Biochemist: The target is an Immunity protein 30 domain-containing protein from unclassified Cyanobacteriota, possibly just one domain of it.

Target sequence: MYGLIHFPESFDEKEQLQAFIDVAPKLIVRAPDWTKTLHYRILNDDPSRALYKELLHSSNSESRDVVYQLLKEIAANESPPLSLRAESVLTEDATRG

Starting minibinder: MKKPPKYKTWREYFNERFKGLNEEGRRFVKQVSKETGLSKLEVIRLMFLAMAEYGIDPDEMSFEELKKLFRYYLKEKLKQ

In silico complex, binder last:
């Protein structure tokens, strides 16, 4: 796979994740289980998780607060590695985990 | 309630469930954006909301079903 061929996929993922963050407050109310499942899929992908962490920092406070609360719930209620990955998005640390 | 299995990555999930979403989905989002005047980002936002509001099982929905559901959702929203 050449990087040139994959360029459009990277662009689409950023827009997908940004849109998801933007509507997370409504999604969590309307489809909480589905919204949590989608977060598991983000957490299971190292590049997507890193991008999501970055996008959350630049997001409006309502969306960010809602997503952080959900990630705290995942960290508290799930087993590793999922719980640890949720914690990593919540922290600003260097790449310890 | 079943224990969730290990979940595929975001990219794998969308490529498997919505094969061609990277290609067909981009074309669809661009087409709707052009038709409605909404930005691509707003179109994607509305697709998530449509799936949450009208989806019977968003993880089992085909892309063809999603397109039909989304067109219906837009028709209702744009009436307002």
């Amino acid at each position: 796979m050449y990087g040139l061929i994959h360029f459009p996929e990277s662009f689409d993922e950023k827009e997908q994740l940004q849109a998801f963050i933007d509507v997370a407050p409504k999604l969590i109310v309307r489809a909480p289980d589905w919204t949590k499942t989608l977060h598991y899929r983000i957490l299971n992908d190292d590049p997507s998780r890193a991008l999501y962490k970055e996008l959350l920092h630049s997001s409006n406070s309502e969306s960010r607060d809602v997503v952080y609360q959900l990630l705290k719930e995942i960290a508290a209620n799930e087993s590793p590695p999922l719980s640890l990955r949720a914690e990593s998005v919540l922290t600003e640390d260097a790449t310890r985990g | 309630m079943k224990k969730p299995p290990k979940y595929k990555t975001w990219r794998e999930y969308f490529n498997e469930r919505f094969k061609g979403l990277n290609e067909e989905g981009r074309r669809f989002v661009k087409q709707v954006s052009k038709e409605t005047g909404l930005s691509k980002l707003e179109v994607i936002r509305l697709m998530f909301l449509a799936m949450a509001e009208y989806g019977i099982d968003p993880d089992e929905m085909s892309f063809e079903e999603l397109k039909k559901l989304f067109r219906y959702y837009l028709k209702e929203k744009l009436k307002q």

Structural biologist: All structures and binding effects here are computed from modelled interfaces, and none is measured.

Biochemist: What does L49F do, in the binder's third helix?

Structural biologist: It is expected to hurt badly. L49 rests against the target's V23 and K26, but with phenylalanine there, no reliable bound arrangement emerges. The rigid ring may fit less easily than leucine, though there is no dependable structure to confirm that.

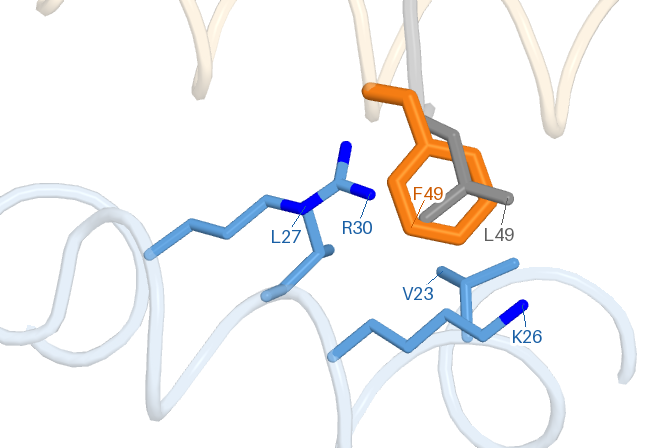
L49F near the target's V23, K26, L27 and R30, with the old side chain gray, the new one orange and target residues blue. Here and below, any dashes link polar atoms that lie close in one sampled model; a bond that most other predictions lack is treated as absent in the text.

Biochemist: And R45M, a turn earlier in that helix?

Structural biologist: That is a far poorer predicted binder. R45 lies along the target's A19, D22 and V23 and forms a salt bridge with D22. Methionine is long and flexible but uncharged, and the variant cannot be placed with confidence, which suggests the charge pair matters.

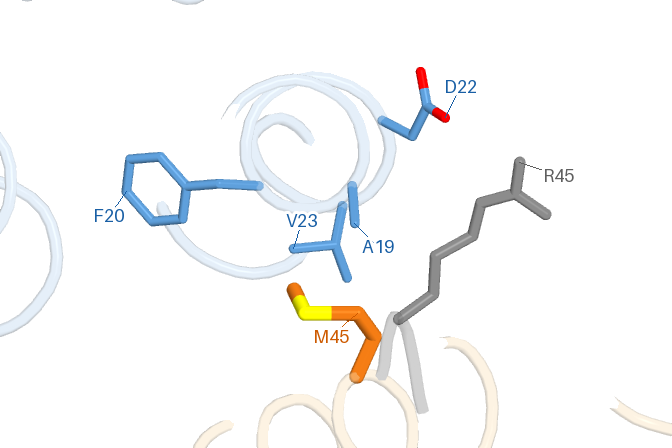
R45M with the target's A19, F20, D22 and V23.

Biochemist: What about L49I in the starting design?

Structural biologist: It is expected to hurt. Isoleucine still touches the target's V23 but loses K26, and elsewhere the binder's W10 loses its hydrogen bond to the target's Q16. Isoleucine branches closer to the backbone, so it probably cannot cover the same surface as leucine.

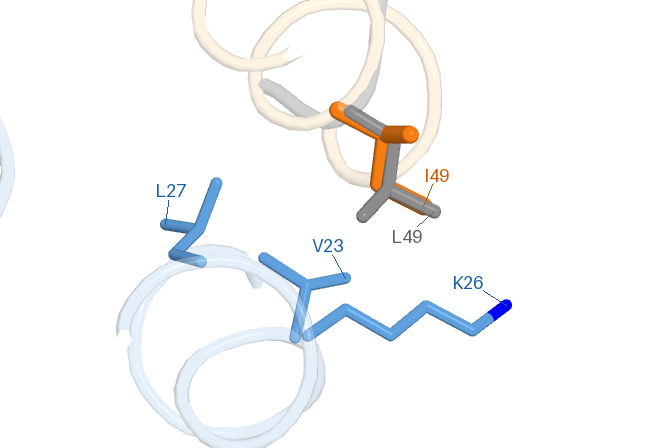
L49I beside the target's V23, K26 and L27.

Biochemist: How does F48V fare, also in the third helix?

Structural biologist: It makes a much poorer predicted binder. The F48 ring sits among the target's A19, F20, L27 and W34, a hydrophobic patch spanning separate helices. Valine yields no convincing complex, presumably because it is too short to fill that space.

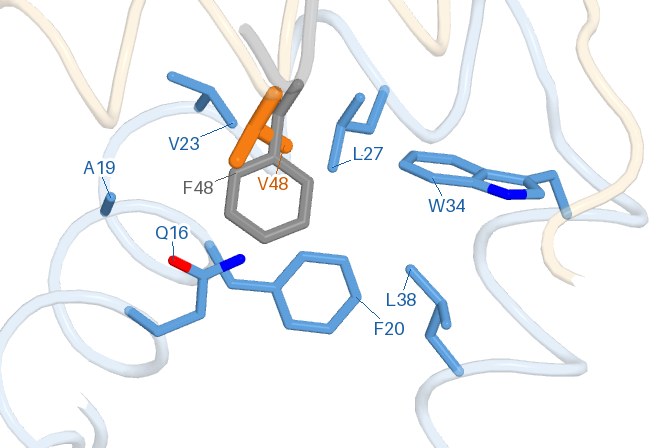
F48V amid target residues including A19, F20, L27 and W34.

Biochemist: Next is K8Y, in the loop before the binder's first helix.

Structural biologist: Predicted binding is essentially unchanged. Lysine only grazes the target's R41 and N44, whereas tyrosine leans on R41 and makes a backbone hydrogen bond to N44. The binder's W10 also gains contact with the target's E13. These additions bring no clear benefit, so the starting design remains the incumbent.

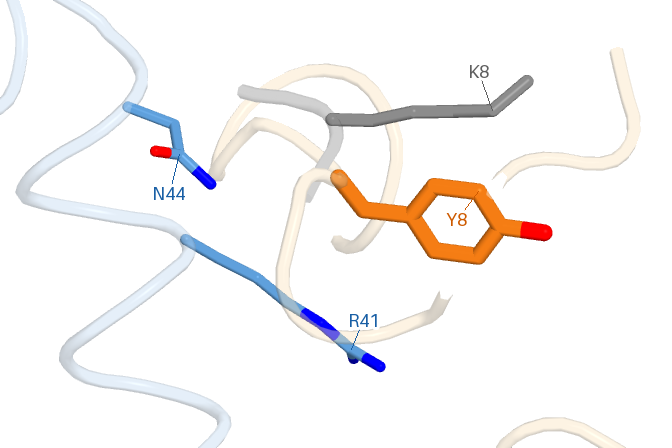
K8Y next to the target's R41 and N44.

Biochemist: What happens with D59H, in the loop after the third helix?

Structural biologist: The result is a poorer predicted binder. D59 accepts a hydrogen bond from the target's W34 and forms a salt bridge with its R41. Histidine lacks the negative charge and keeps no lasting contact, while the binder's W10 loses its hydrogen bond to the target's Q16. Those missing polar interactions plausibly account for the decline.

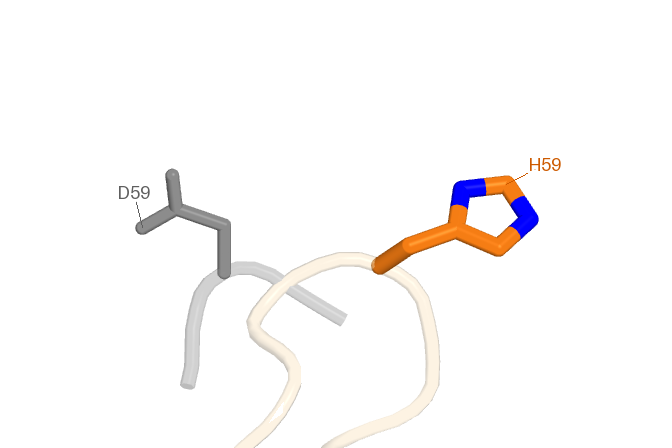
D59H, with the old binder laid onto the new pose and no target residue near enough to draw.

Biochemist: And P58Q, right next door?

Structural biologist: This one is expected to help, and it becomes the incumbent. Proline and glutamine both lie against the target's W34, so the contacts don't explain the gain. Glutamine allows more backbone freedom and offers a polar tip, either of which might let the loop settle better.

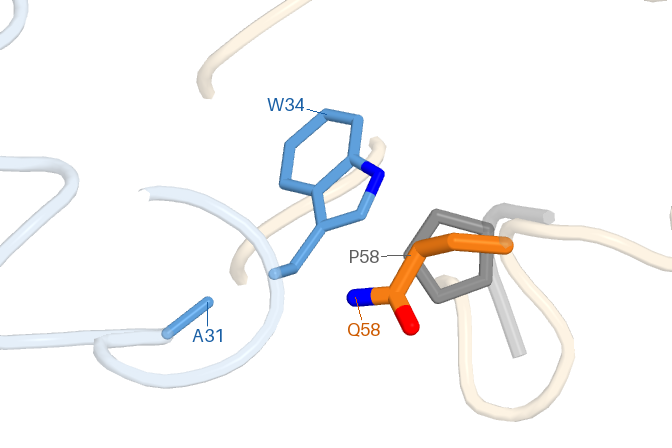
P58Q with the target's A31 and W34.

Biochemist: With Q58 carried forward, what does Y13W do in the first helix?

Structural biologist: Predicted binding stays about level, and the incumbent stands. Y13 hydrogen-bonds to the target's W34 and nestles against L38 and R41. Tryptophan keeps the latter contacts and trades the hydrogen bond for packing on W34, perhaps a fair exchange. Elsewhere, the binder's R26 loses its contact and salt bridge with the target's D12.

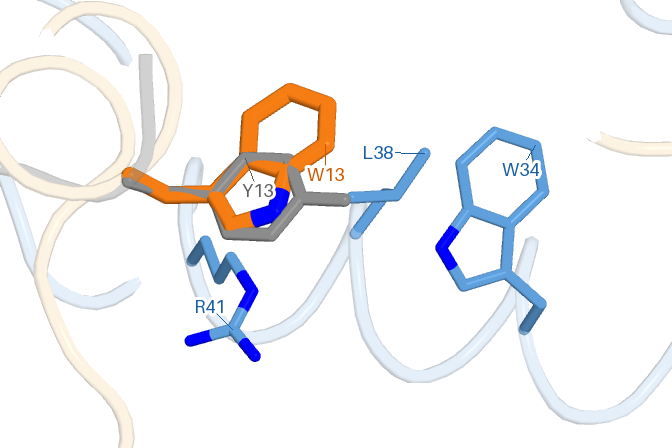
Y13W among the target's W34, L38 and R41.

Biochemist: Then comes G20L, in the loop between the binder's first and second helices.

Structural biologist: It gives a better predicted binder. Glycine and leucine both make a backbone hydrogen bond to the target's Q16, so the differences lie elsewhere. The binder's R11 gains packing on the target's E13, its F14 shifts from the target's Q16 to L38, and its L41 leaves the target's E15. Leucine may help indirectly by restraining the loop and reseating the first helix. The incumbent now carries P58Q and G20L.

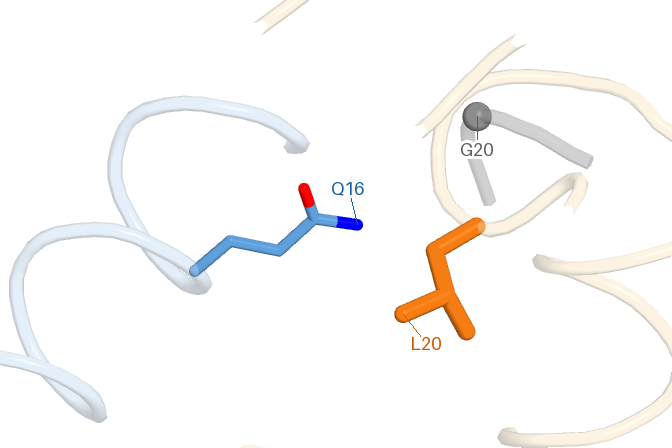
G20L beside the target's Q16.

Biochemist: How does L49F behave on this background?

Structural biologist: It is expected to hurt, though less severely than in the starting design. This time the complex holds together, with phenylalanine touching the target's V23 and K26 just as leucine does. The contacts give no reason for the drop, although a less comfortable fit of the ring would suit both trials.

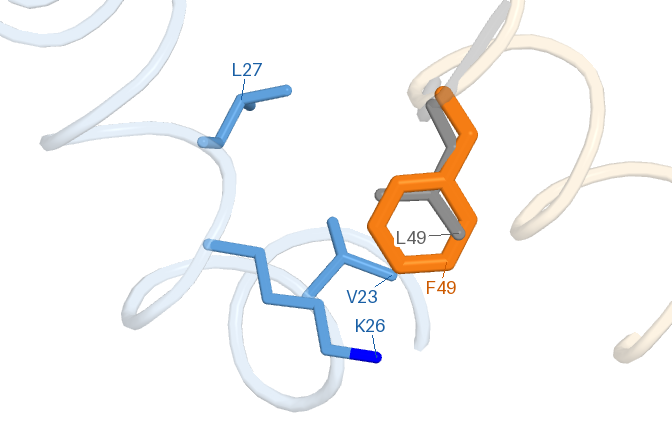
L49F with the target's V23, K26 and L27.

Biochemist: What about N15G, in the binder's first helix?

Structural biologist: It makes little difference to predicted binding and is not kept. Neither residue holds a contact with the target, although the binder's W10 stops packing against the target's R41. Glycine tends to destabilize helices, but no clear cost shows here.

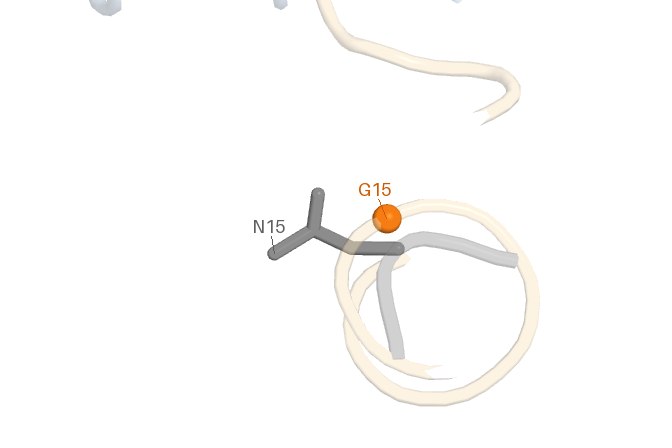
N15G, with no target residue close enough to be drawn.

Biochemist: And L20Y, back in the binder's loop?

Structural biologist: That is a poorer predicted binder than the incumbent. The backbone hydrogen bond to the target's Q16, which both glycine and leucine make, disappears. The binder's R11 also loses packing on the target's E13, its Y13 the hydrogen bond to the target's W34, and its F14 the contact with the target's L38. The bulky ring may displace the loop and unsettle the adjoining helix.

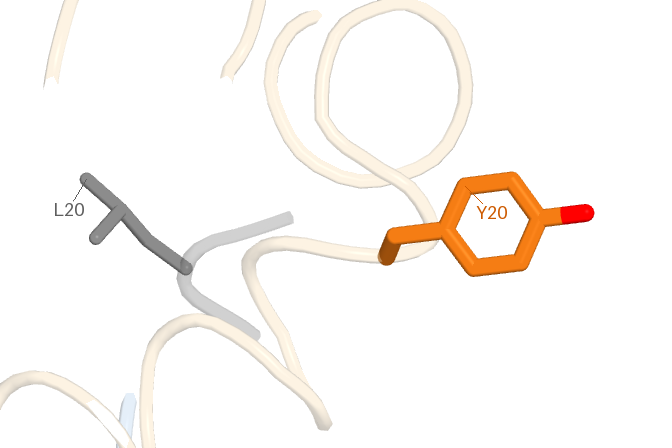
L20Y, with the old binder laid onto the new pose and no target residue within drawing range.

Biochemist: What does Y13F do to the incumbent?

Structural biologist: It is expected to hurt. The ring still meets the target's L38 and R41, but without the hydroxyl its hydrogen bond to W34 goes, and the binder's D59 bonds to W34 instead. The binder's F14, L21 and I44 also lose their respective contacts with the target's L38, E13 and E15. Since tryptophan is tolerated, what seems to matter is engaging W34 from this position, by hydrogen bond or by packing.

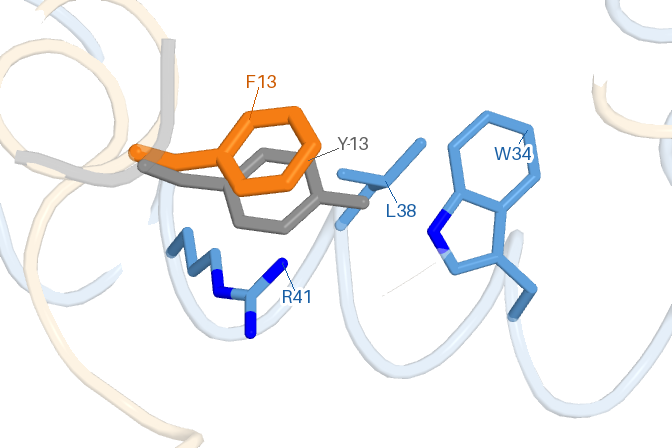
Y13F facing the target's W34, L38 and R41.

Biochemist: And Y13V?

Structural biologist: Valine makes a poorer predicted binder too. It keeps none of tyrosine's contacts with the target's W34, L38 and R41, probably for lack of reach. Nearby, the binder's T9, W10 and F14 lose packing on the target's N44, R41 and L38, respectively.

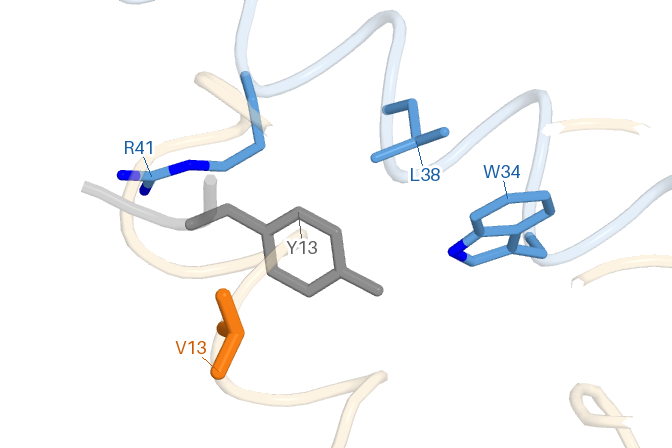
Y13V with the target's W34, L38 and R41.

Biochemist: Returning to the third helix, how does R45Y fare?

Structural biologist: It is expected to hurt greatly. No trustworthy complex appears once the arginine lying across the target's A19, D22 and V23 is replaced. Tyrosine offers bulk and a hydroxyl, but it cannot form the salt bridge to D22.

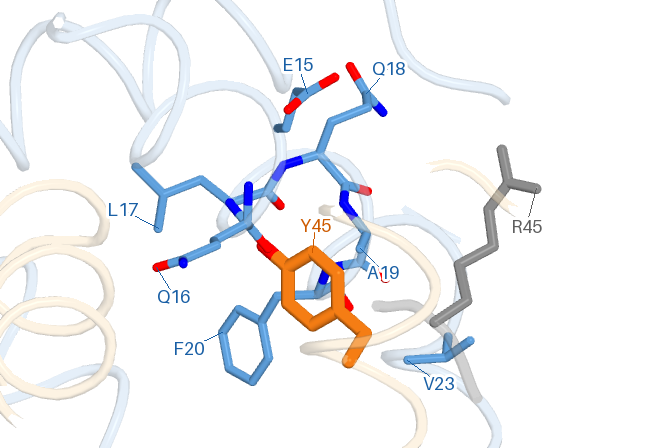
R45Y laid onto the earlier design's pose, near target residues including Q18, A19, F20 and V23.

Biochemist: What about R45L?

Structural biologist: It is a far poorer predicted binder, again with no dependable position on the target. Methionine, tyrosine and leucine differ in shape but are all neutral. The simplest inference is that hydrophobic surface cannot stand in for a positive charge that reaches the target's D22.

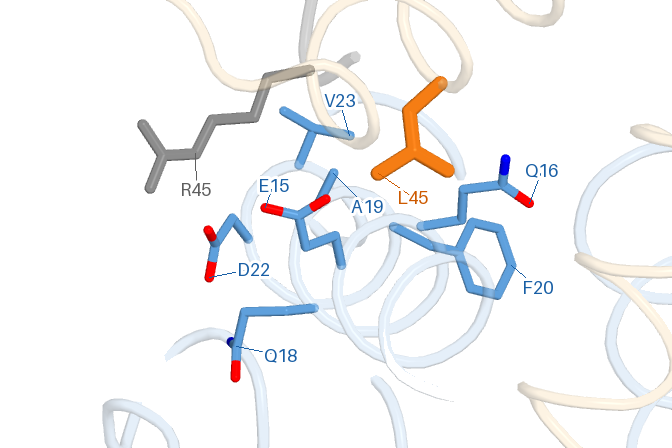
R45L laid onto the earlier design's pose, near target residues including A19, D22 and V23.

Biochemist: And R26H, in the binder's second helix?

Structural biologist: Predicted binding hardly moves, so the incumbent stays. Arginine lies against the target's D12 and forms a salt bridge with it, whereas histidine only brushes it. The binder's I44 also loses contact with the target's E15. This salt bridge seems dispensable, in keeping with its loss in the Y13W trial.

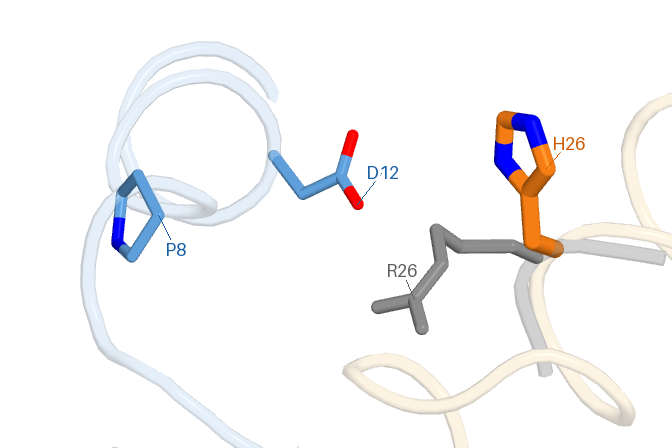
R26H near the target's P8 and D12.

Biochemist: Which design comes out best overall?

Structural biologist: The one carrying P58Q and G20L, a far better predicted binder than the start, with a confidently modelled interface. In this complex Q58 touches and hydrogen-bonds to the target's T37 rather than resting on W34, and the binder's L21 lies against the target's D12, E13 and Q16.

Final sequence: MKKPPKYKTWREYFNERFKLLNEEGRRFVKQVSKETGLSKLEVIRLMFLAMAEYGIDQDEMSFEELKKLFRYYLKEKLKQ

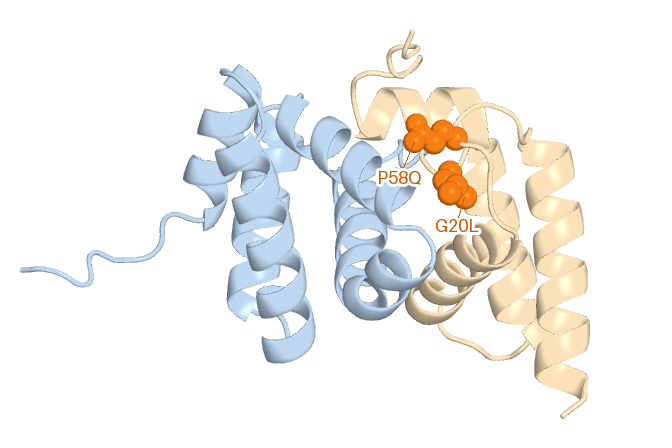
The whole final complex, with the target pale blue, the binder pale orange and the side chains that differ from the start as orange spheres.

Biochemist: So what does this target want from a binder?

Structural biologist: In the binder's third helix, the predictions favor arginine at 45 to pair with the target's D22, a large aromatic at 48 for its hydrophobic patch around F20, L27 and W34, and leucine at 49 against its V23 and K26. In the first helix, they favor tyrosine or tryptophan at 13, spanning the target's W34, L38 and R41. The binder's W10 also packs extensively, against target residues including L17, F20, L38 and I42, though no trial tests it.

In the binder's loops, they favor leucine at 20 with its backbone bonded to the target's Q16, and glutamine over proline at 58. Aspartate beats histidine at 59 in the starting design, although it is not among the final interface contacts. Binder positions 8, 15 and 26 tolerate the mutations tried.

The predictions argue against a neutral residue at 45, a small one at 48, isoleucine or phenylalanine at 49, tyrosine at 20, and anything at 13 that lets go of the target's W34.